Biochemist: What is this target, and where on it does the binder sit? The binder is a nanobody, and both chains are numbered straight along the sequences shown.
Target, a glutaredoxin family protein from the Cyanobacteriota/Melainabacteria group: MNCFSVFEKLWQRLKPQVESSRFAGFDLTKQPDELVLYKFDRCIFCQRVMGFIRQHQLPVSYRDVQETPAYRQELFQLTGRTQVPCLVIDGQPMLESADIVAYLRHIYVSADKPTHAS
Starting nanobody: QVQLQESGGGLVQAGGSLRLSCTASGRTSSIGLVGWFRQAPGKEREFVATVIWGNGNTDYADSVKGRFTISRDNAKNTVYLQMNSLKPEDTAVYYCAALAYKGPDSDDPEAYWGQGTQVTVSS

This is the structural model for those sequences.
Amino acid sequence: MNCFSVFEKLWQRLKPQVESSRFAGFDLTKQPDELVLYKFDRCIFCQRVMGFIRQHQLPVSYRDVQETPAYRQELFQLTGRTQVPCLVIDGQPMLESADIVAYLRHIYVSADKPTHAS
Amino acid sequence: QVQLQESGGGLVQAGGSLRLSCTASGRTSSIGLVGWFRQAPGKEREFVATVIWGNGNTDYADSVKGRFTISRDNAKNTVYLQMNSLKPEDTAVYYCAALAYKGPDSDDPEAYWGQGTQVTVSS
Repeated sequence: MNCFSVFEKLWQRLKPQVESSRFAGFDLTKQPDELVLYKFDRCIFCQRVMGFIRQHQLPVSYRDVQETPAYRQELFQLTGRTQVPCLVIDGQPMLESADIVAYLRHIYVSADKPTHAS
Repeated sequence: QVQLQESGGGLVQAGGSLRLSCTASGRTSSIGLVGWFRQAPGKEREFVATVIWGNGNTDYADSVKGRFTISRDNAKNTVYLQMNSLKPEDTAVYYCAALAYKGPDSDDPEAYWGQGTQVTVSS
């Protein structure tokens, strides 16, 4: 039995634990009570997240860090950085637009394996 | 997207101990599993141990259970293989490997491999 077959078999057996820990530190067993996205409109990474939120009509409140400078200070206090987009999930920040979209898709759009036919 | 660098290999007497390290860089948030494999001269590469990146749960090949321990240091993106009670048959090139999601919407893992580190156990 070659090592790829063993590694693939391990992945399939361990997949429930791998998936449940995919976004380490975030509860994936329930929908959050509050979602706040720190962003500004011309940020291309923010546009990807906001596009996904709009497409699926997700319950996310926006805090624009360019229109309201106080939100930039809040973001710095939360993360130690001014990086946007940042999704705050029940008070816990998540950075990186790709992770944010994957989290939102997992919680609100698909509880099962996504279909990749396109 | 993921780079792996092993260290810690060397020469050790039978009964001795050695700790291997594997440091991950790049898109480490996509990693699901990290494991160690080994290849002795003239043999196929074989599984040694694995750890789930997110929660630290482990699994081992029967040949190393009770002697080897795999662990993860959350702060350093590093996986360790503590090898105790080493035997000459443990002599091999040890490879760190990761299975990482190809993208945020993909269930499909992709494998990434380190360059290998030599472990030699003398009798």

Structural biologist: Glutaredoxins are small redox proteins that use thiol chemistry. The starting site centres on a greasy stretch of target helix: Phe7, Leu10, Trp11, Leu14 and Val18. Binder Leu33 in CDR1 and Ala97 and Leu99 in CDR3 pack there. Around it lie charged and polar target residues: binder Asp59 pairs with target Arg13, and binder Asp105 with target Arg105. Every structure and outcome we discuss is a model's computation, not a measurement, so real binding may differ.

Biochemist: Start with that last pair. D105Y swaps a CDR3 acid for an aromatic ring. What happens?

Structural biologist: Predicted affinity stays about the same, so the starting design remains the best design so far. Asp105 makes a salt bridge with target Arg105; Tyr105 packs on target Val101 instead and keeps only a backbone hydrogen bond to Arg105. Neighbouring binder Asp107 picks up a salt bridge with that arginine, which may offset the lost charge pair.

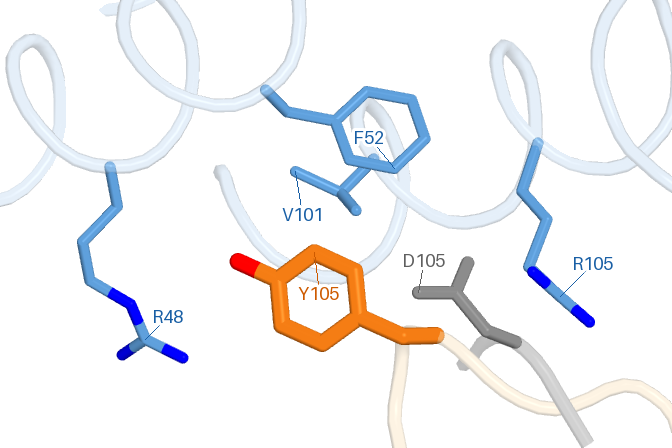
D105Y, with the old side chain in gray, the new one in orange and target residues Arg48, Phe52, Val101 and Arg105 in blue. Dashes in these pictures mark polar contacts in a single prediction; the text counts only contacts that most of the models share.

Biochemist: Now CDR1, without D105Y. L33S puts a small polar side chain in the middle of the greasy patch. Does the patch accept it?

Structural biologist: L33S is predicted to impair binding, and it is not kept. Leu33 packs on target Phe7, Trp11, Leu14 and Val18. The model finds no reliable placement for the serine variant, so its contacts can't be read. Probably serine is too small and polar to replace leucine's greasy contact.

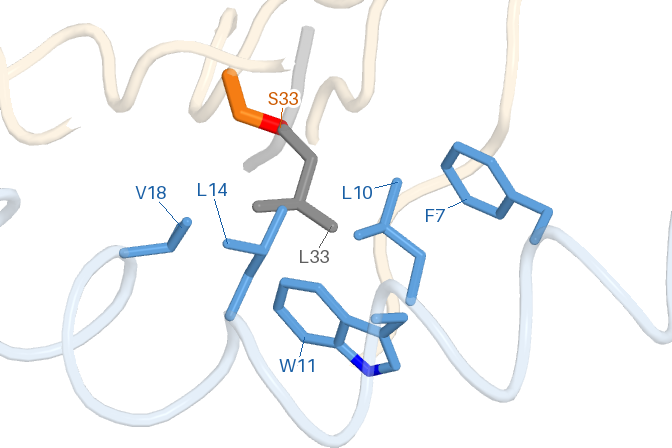
L33S beside target residues Phe7, Leu10, Trp11, Leu14 and Val18.

Biochemist: The next variant brings D105Y back with two partners: G32L+G54N+D105Y, touching CDR1, CDR2 and CDR3.

Structural biologist: Together they are expected to help, and this variant becomes the best design so far. The nanobody shifts on the target. Leu32 now packs on target Val18, Asn54 on Ser21, and Tyr105 on Ile44 and Arg48. Binder Arg27 gains a salt bridge with target Glu96, and Ser29 a hydrogen bond to Gln83. The added side chains plausibly give more contact than the glycines did, but no single mutation can take the credit.

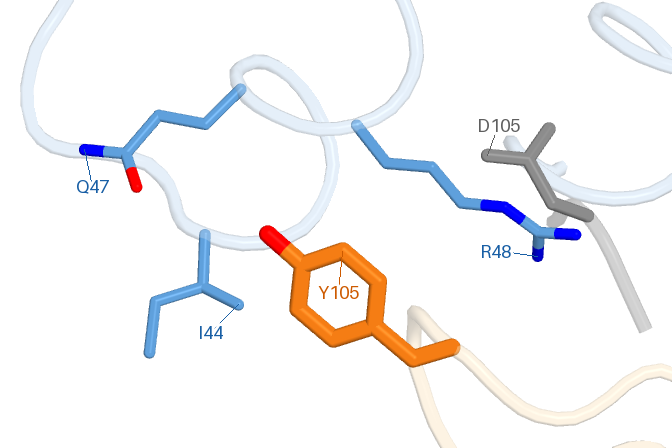
D105Y, with the old binder laid onto the new pose, near target residues Ile44, Gln47 and Arg48.

Biochemist: Ala97, in CDR3, packs on target Phe7. What does A97R do with its long, charged side chain?

Structural biologist: Predicted affinity decreases, so Ala97 stays. The arginine variant gets no dependable pose. A likely reason is that a bulky charge suits this tight, greasy spot poorly.

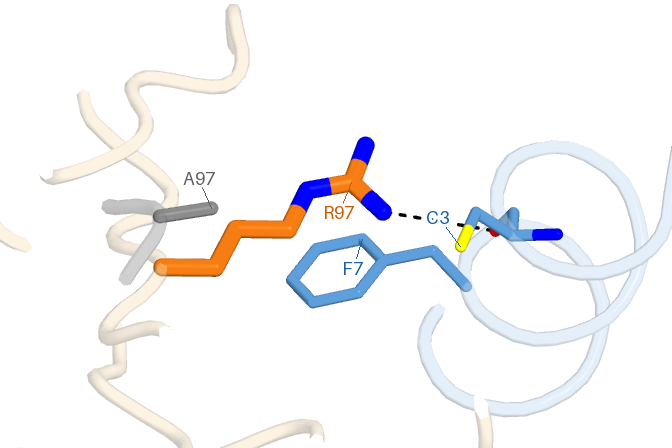
A97R beside target residues Cys3 and Phe7.

Biochemist: Then S30E+N54D+Y105W: two new acids and a larger ring.

Structural biologist: This variant is predicted to impair binding badly, and it is dropped. Beforehand, Ser30 makes a backbone hydrogen bond to target Glu96, Asn54 packs on Ser21, and Tyr105 packs on Ile44 and Arg48. Afterwards none of the three can be placed with confidence. An acid at position 30 would sit near the like-charged Glu96, which may contribute, but the three effects can't be separated.

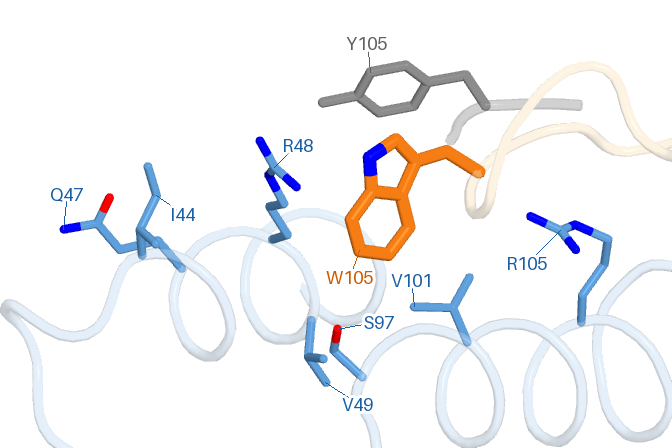
Y105W near target residues Ile44, Gln47, Arg48, Val49, Ser97, Val101 and Arg105.

Biochemist: Another CDR3 triple: Y101W+P104S+Y105L. What do those residues do first, and does the change hold up?

Structural biologist: It is expected to hurt binding severely, so the earlier design stands. There, Tyr101 hydrogen-bonds to target Arg22 and Asp99, Pro104 packs on Ile44 and Phe45, and Tyr105 packs on Ile44 and Arg48. The new side chains have no trustworthy positions. Losing tyrosine's hydroxyl and some greasy surface may matter, though the variant can't say which change costs most.

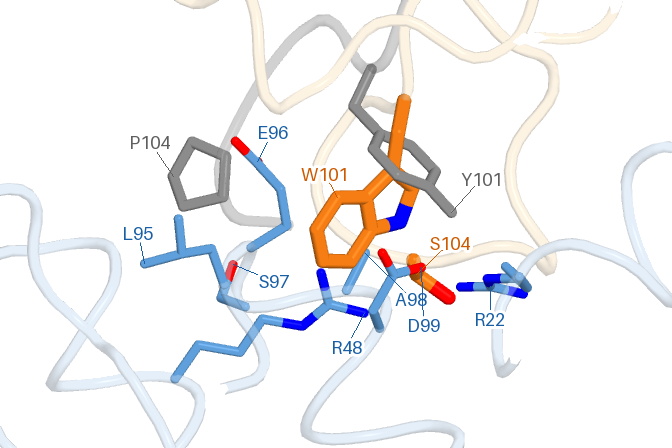
Y101W and P104S, laid onto the earlier design's pose, near target residues Arg22, Arg48, Leu95, Glu96, Ser97, Ala98 and Asp99.

Biochemist: Arg27 in CDR1 pairs with target Glu96. What if R27D reverses its charge?

Structural biologist: R27D is predicted to impair binding, and the arginine is retained. Arg27 also packs on target Phe45. Although the variant's pose is uncertain, the likely problem is simple: an acid facing Glu96 would repel where arginine attracts.

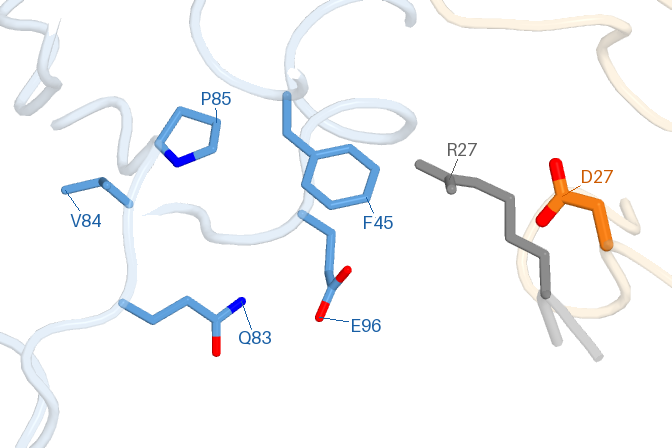
R27D near target residues Phe45, Gln83, Val84, Pro85 and Glu96.

Biochemist: Asp107 in CDR3 now forms a salt bridge with target Arg48. D107G removes the side chain altogether.

Structural biologist: Predicted affinity increases by a large margin, and D107G joins the best design so far. Gly107 has no steady target contact, so the salt bridge is simply gone. Elsewhere, the backbones of binder Ser29 and Ile31 gain hydrogen bonds to target Arg22, and Leu32 packs on Trp11. Those gains may outweigh the lost pair, but the contacts don't show why removing Asp107 brings them about.

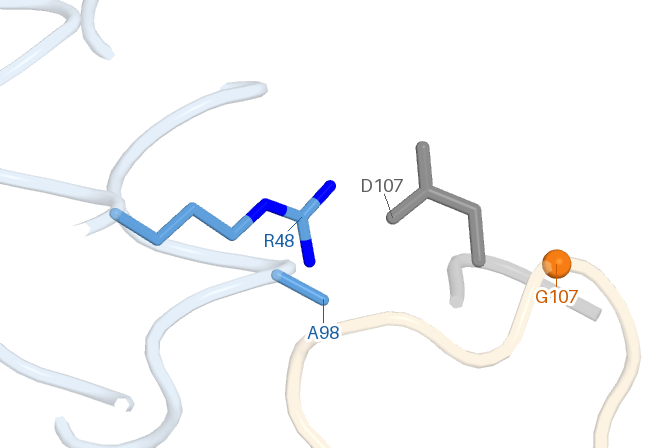
D107G near target residues Arg48 and Ala98.

Biochemist: Glu110, also in CDR3, touches nothing steadily. Does E110S matter?

Structural biologist: Hardly: the prediction is essentially unchanged, and Glu110 stays. Neither side chain has a steady target contact. Asn54 gains a hydrogen bond to the backbone of target Ser21, without visible benefit.

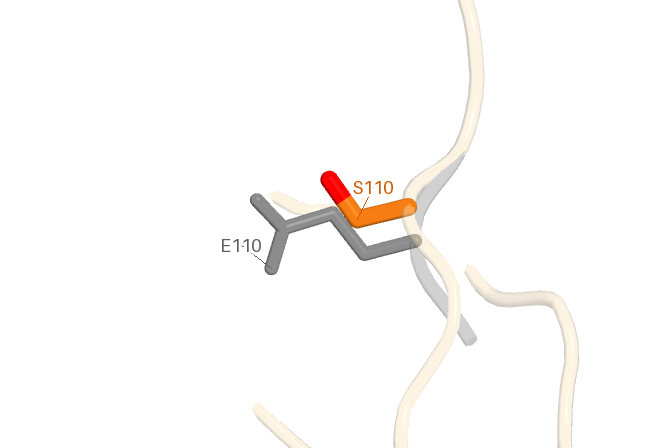
E110S, with no target residue close enough to be drawn.

Biochemist: Pro109 does touch the target, packing on Trp11. P109T trades it for a more polar residue.

Structural biologist: P109T is expected to help, and it is carried forward. Thr109 makes no steady target contact, but binder Leu33 now packs on Trp11, and Pro104 packs on Arg48 and makes a backbone hydrogen bond to Ser97. Leucine may be filling in for the lost proline contact; beyond that, the contacts explain the gain only in part.

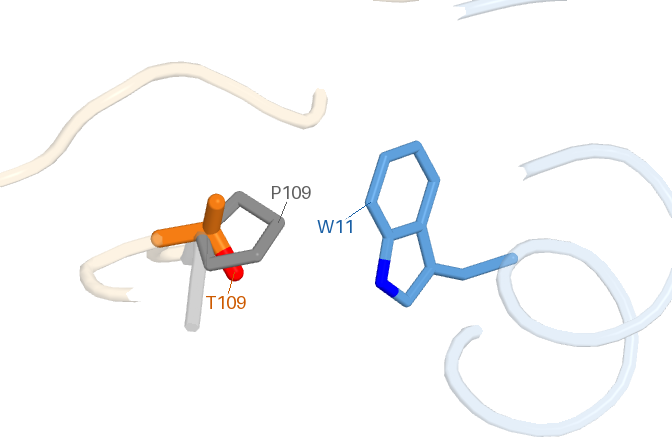
P109T beside target residue Trp11.

Biochemist: Back to CDR2. Asn54 packs on target Ser21 and Arg22, and N54R would add reach and a positive charge.

Structural biologist: Predicted affinity decreases, so asparagine stays. Arg54 does find partners: a salt bridge with target Asp99 and a hydrogen bond to the backbone of Arg22. But binder Ser29 and Ile31 lose their backbone hydrogen bonds to Arg22, and Leu32 no longer packs on it. The new charge pair apparently doesn't repay those losses.

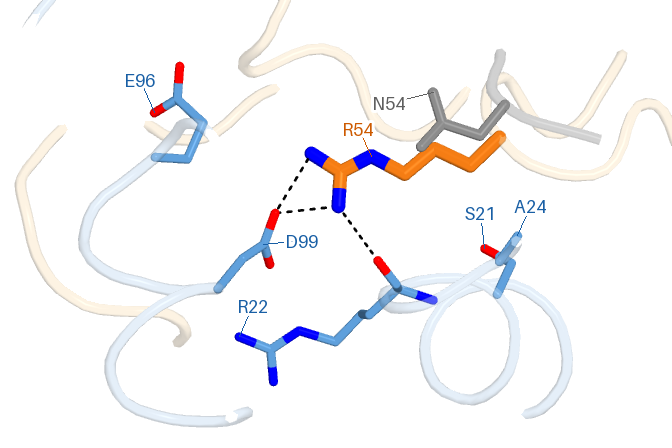
N54R near target residues Ser21, Arg22, Ala24, Glu96 and Asp99.

Biochemist: Consider S29V+I52H+Y101Q, one mutation in each CDR.

Structural biologist: The combination is predicted to impair binding strongly, and it is rejected. Ser29 hydrogen-bonds to target Arg22, Gln83 and Glu96; Ile52 packs on Gln17 and Val18; Tyr101 packs on Glu96, Ala98 and Asp99 and hydrogen-bonds to Asp99. No replacement has a clear position. Valine can't make serine's side-chain hydrogen bonds, and histidine is more polar than isoleucine, but the blame remains shared.

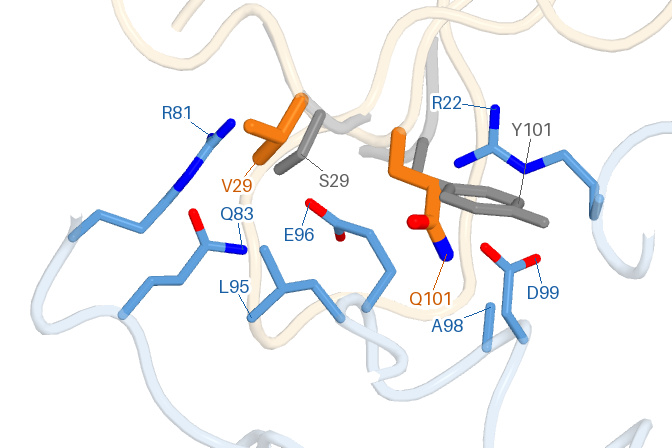
S29V and Y101Q, laid onto the earlier design's pose, near target residues Arg22, Arg81, Gln83, Leu95, Glu96, Ala98 and Asp99.

Biochemist: Gly103 in CDR3 only grazes target Phe45. Could G103R make more of it?

Structural biologist: It is expected to hurt, so the glycine is kept. Arg103 still only grazes Phe45, while nearby Pro104 loses its packing on Arg48 and its backbone hydrogen bond to Ser97. The bulky side chain probably disturbs its neighbour without earning a contact.

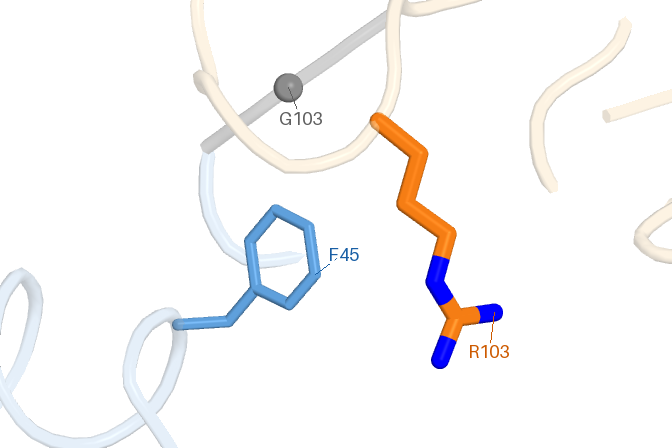
G103R beside target residue Phe45.

Biochemist: What about three subtler CDR3 changes together, A97G+L99I+G103A?

Structural biologist: Predicted affinity drops sharply, and none is adopted. Gly97 has little left to offer target Phe7, whereas Ile99 still packs on Phe7 and Trp11 as leucine does. Ala103 has no steady contact. Binder Leu33 also loses Phe7, and the Ser29 and Ile31 hydrogen bonds to Arg22 disappear. Thinner greasy packing is a plausible cause, but the variant doesn't isolate it.

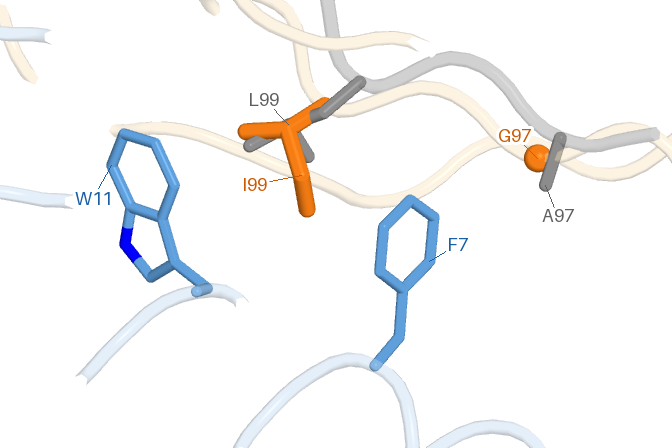
L99I and A97G beside target residues Phe7 and Trp11.

Biochemist: Leu33 again, this time with a larger greasy residue: L33F.

Structural biologist: L33F is predicted to impair binding greatly, and leucine remains. Phe33 keeps target Phe7, Trp11 and Leu14 and even adds Leu10. Yet the Ser29 and Ile31 backbone hydrogen bonds to Arg22 are lost, along with Leu32's packing there. The larger ring may fit only by disturbing the rest of CDR1.

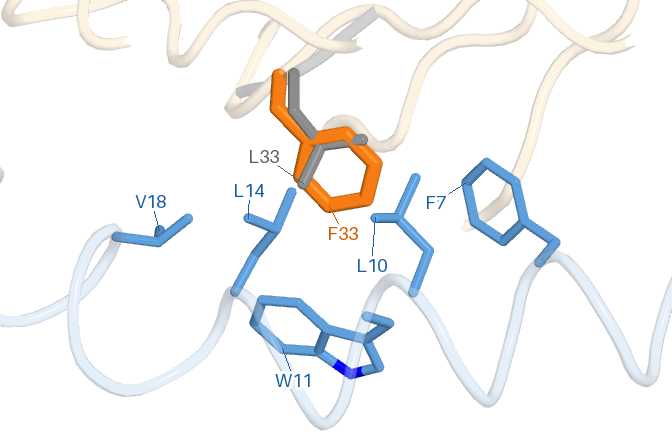
L33F near target residues Phe7, Leu10, Trp11, Leu14 and Val18.

Biochemist: Y101F changes Tyr101 alone, removing just its hydroxyl. How much can that matter?

Structural biologist: A great deal, by this prediction: binding is expected to suffer heavily, and tyrosine stays. Tyr101 packs on target Glu96, Ala98 and Asp99 and hydrogen-bonds to Asp99. Phenylalanine keeps the ring but can't make that side-chain hydrogen bond, the likeliest reason for the loss, though the variant's own pose is unclear.

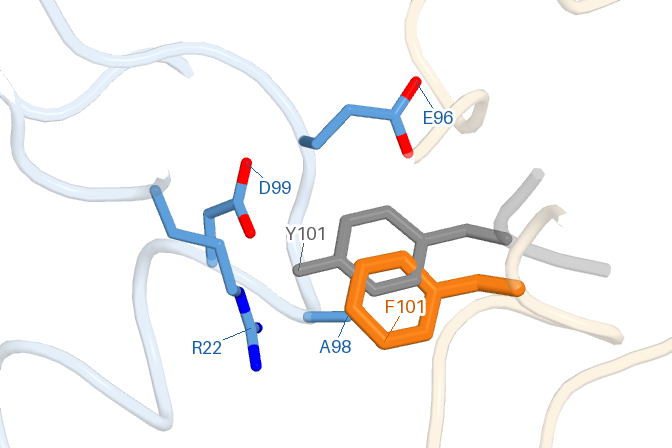
Y101F near target residues Arg22, Glu96, Ala98 and Asp99.

Biochemist: And G103Y, offering target Phe45 an aromatic partner?

Structural biologist: Predicted affinity falls steeply, so Gly103 stays. Tyr103 does pack on Phe45, but Pro104 again loses Arg48. As with arginine, a large side chain here seems to cost more than it brings.

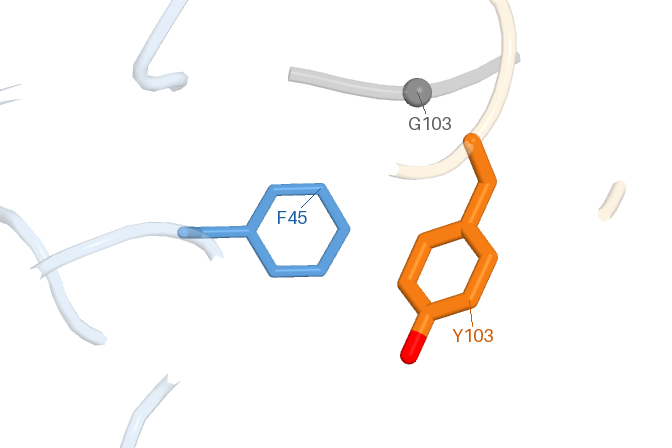
G103Y beside target residue Phe45.

Biochemist: So which design comes out best overall?

Structural biologist: The one carrying G32L+G54N+D105Y+D107G+P109T, predicted to bind far better than the start.
Final nanobody: QVQLQESGGGLVQAGGSLRLSCTASGRTSSILLVGWFRQAPGKEREFVATVIWNNGNTDYADSVKGRFTISRDNAKNTVYLQMNSLKPEDTAVYYCAALAYKGPYSGDTEAYWGQGTQVTVSS

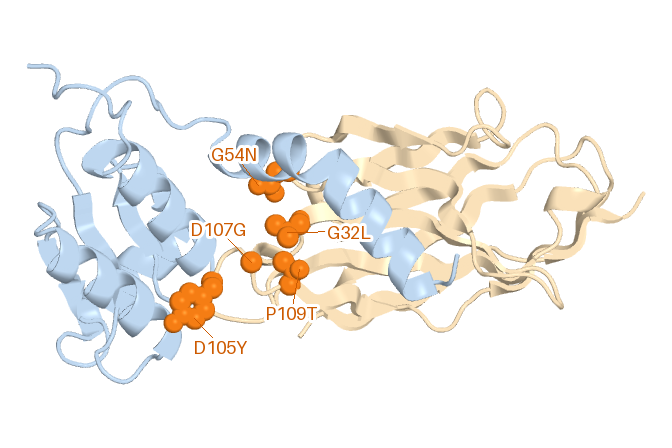
The whole final complex, with the target in pale blue, the binder in pale orange and the side chains that differ from the start as orange spheres.

Biochemist: What, then, does this target want from a binder?

Structural biologist: The predictions favor a medium-sized greasy core against target Phe7, Trp11 and Leu14. Leu33 is the clearest case: serine and phenylalanine both do worse. Position 97 favors small alanine over arginine, and glycine fares badly there too, though only in company. Leu99 packs on the same patch, but its one replacement was never tested alone.

At the rim, position 101 wants tyrosine, ring and hydroxyl together, facing Asp99. Position 27 wants a positive charge facing Glu96. Asparagine suits position 54 better than arginine does; aspartate failed there only within a group. Ser29 and Ile31 should stay free to hydrogen-bond with Arg22, since several weaker variants lose those bonds.

In CDR3, keep position 103 as glycine, and prefer glycine at 107 and threonine at 109. Leu32 and Tyr105 belong to a helpful trio, so their separate worth is unsettled, and D105Y alone was neutral in the starting design. Above all, avoid judging a mutation by its own new contact: N54R, L33F and G103Y all gain one, yet are predicted to weaken binding.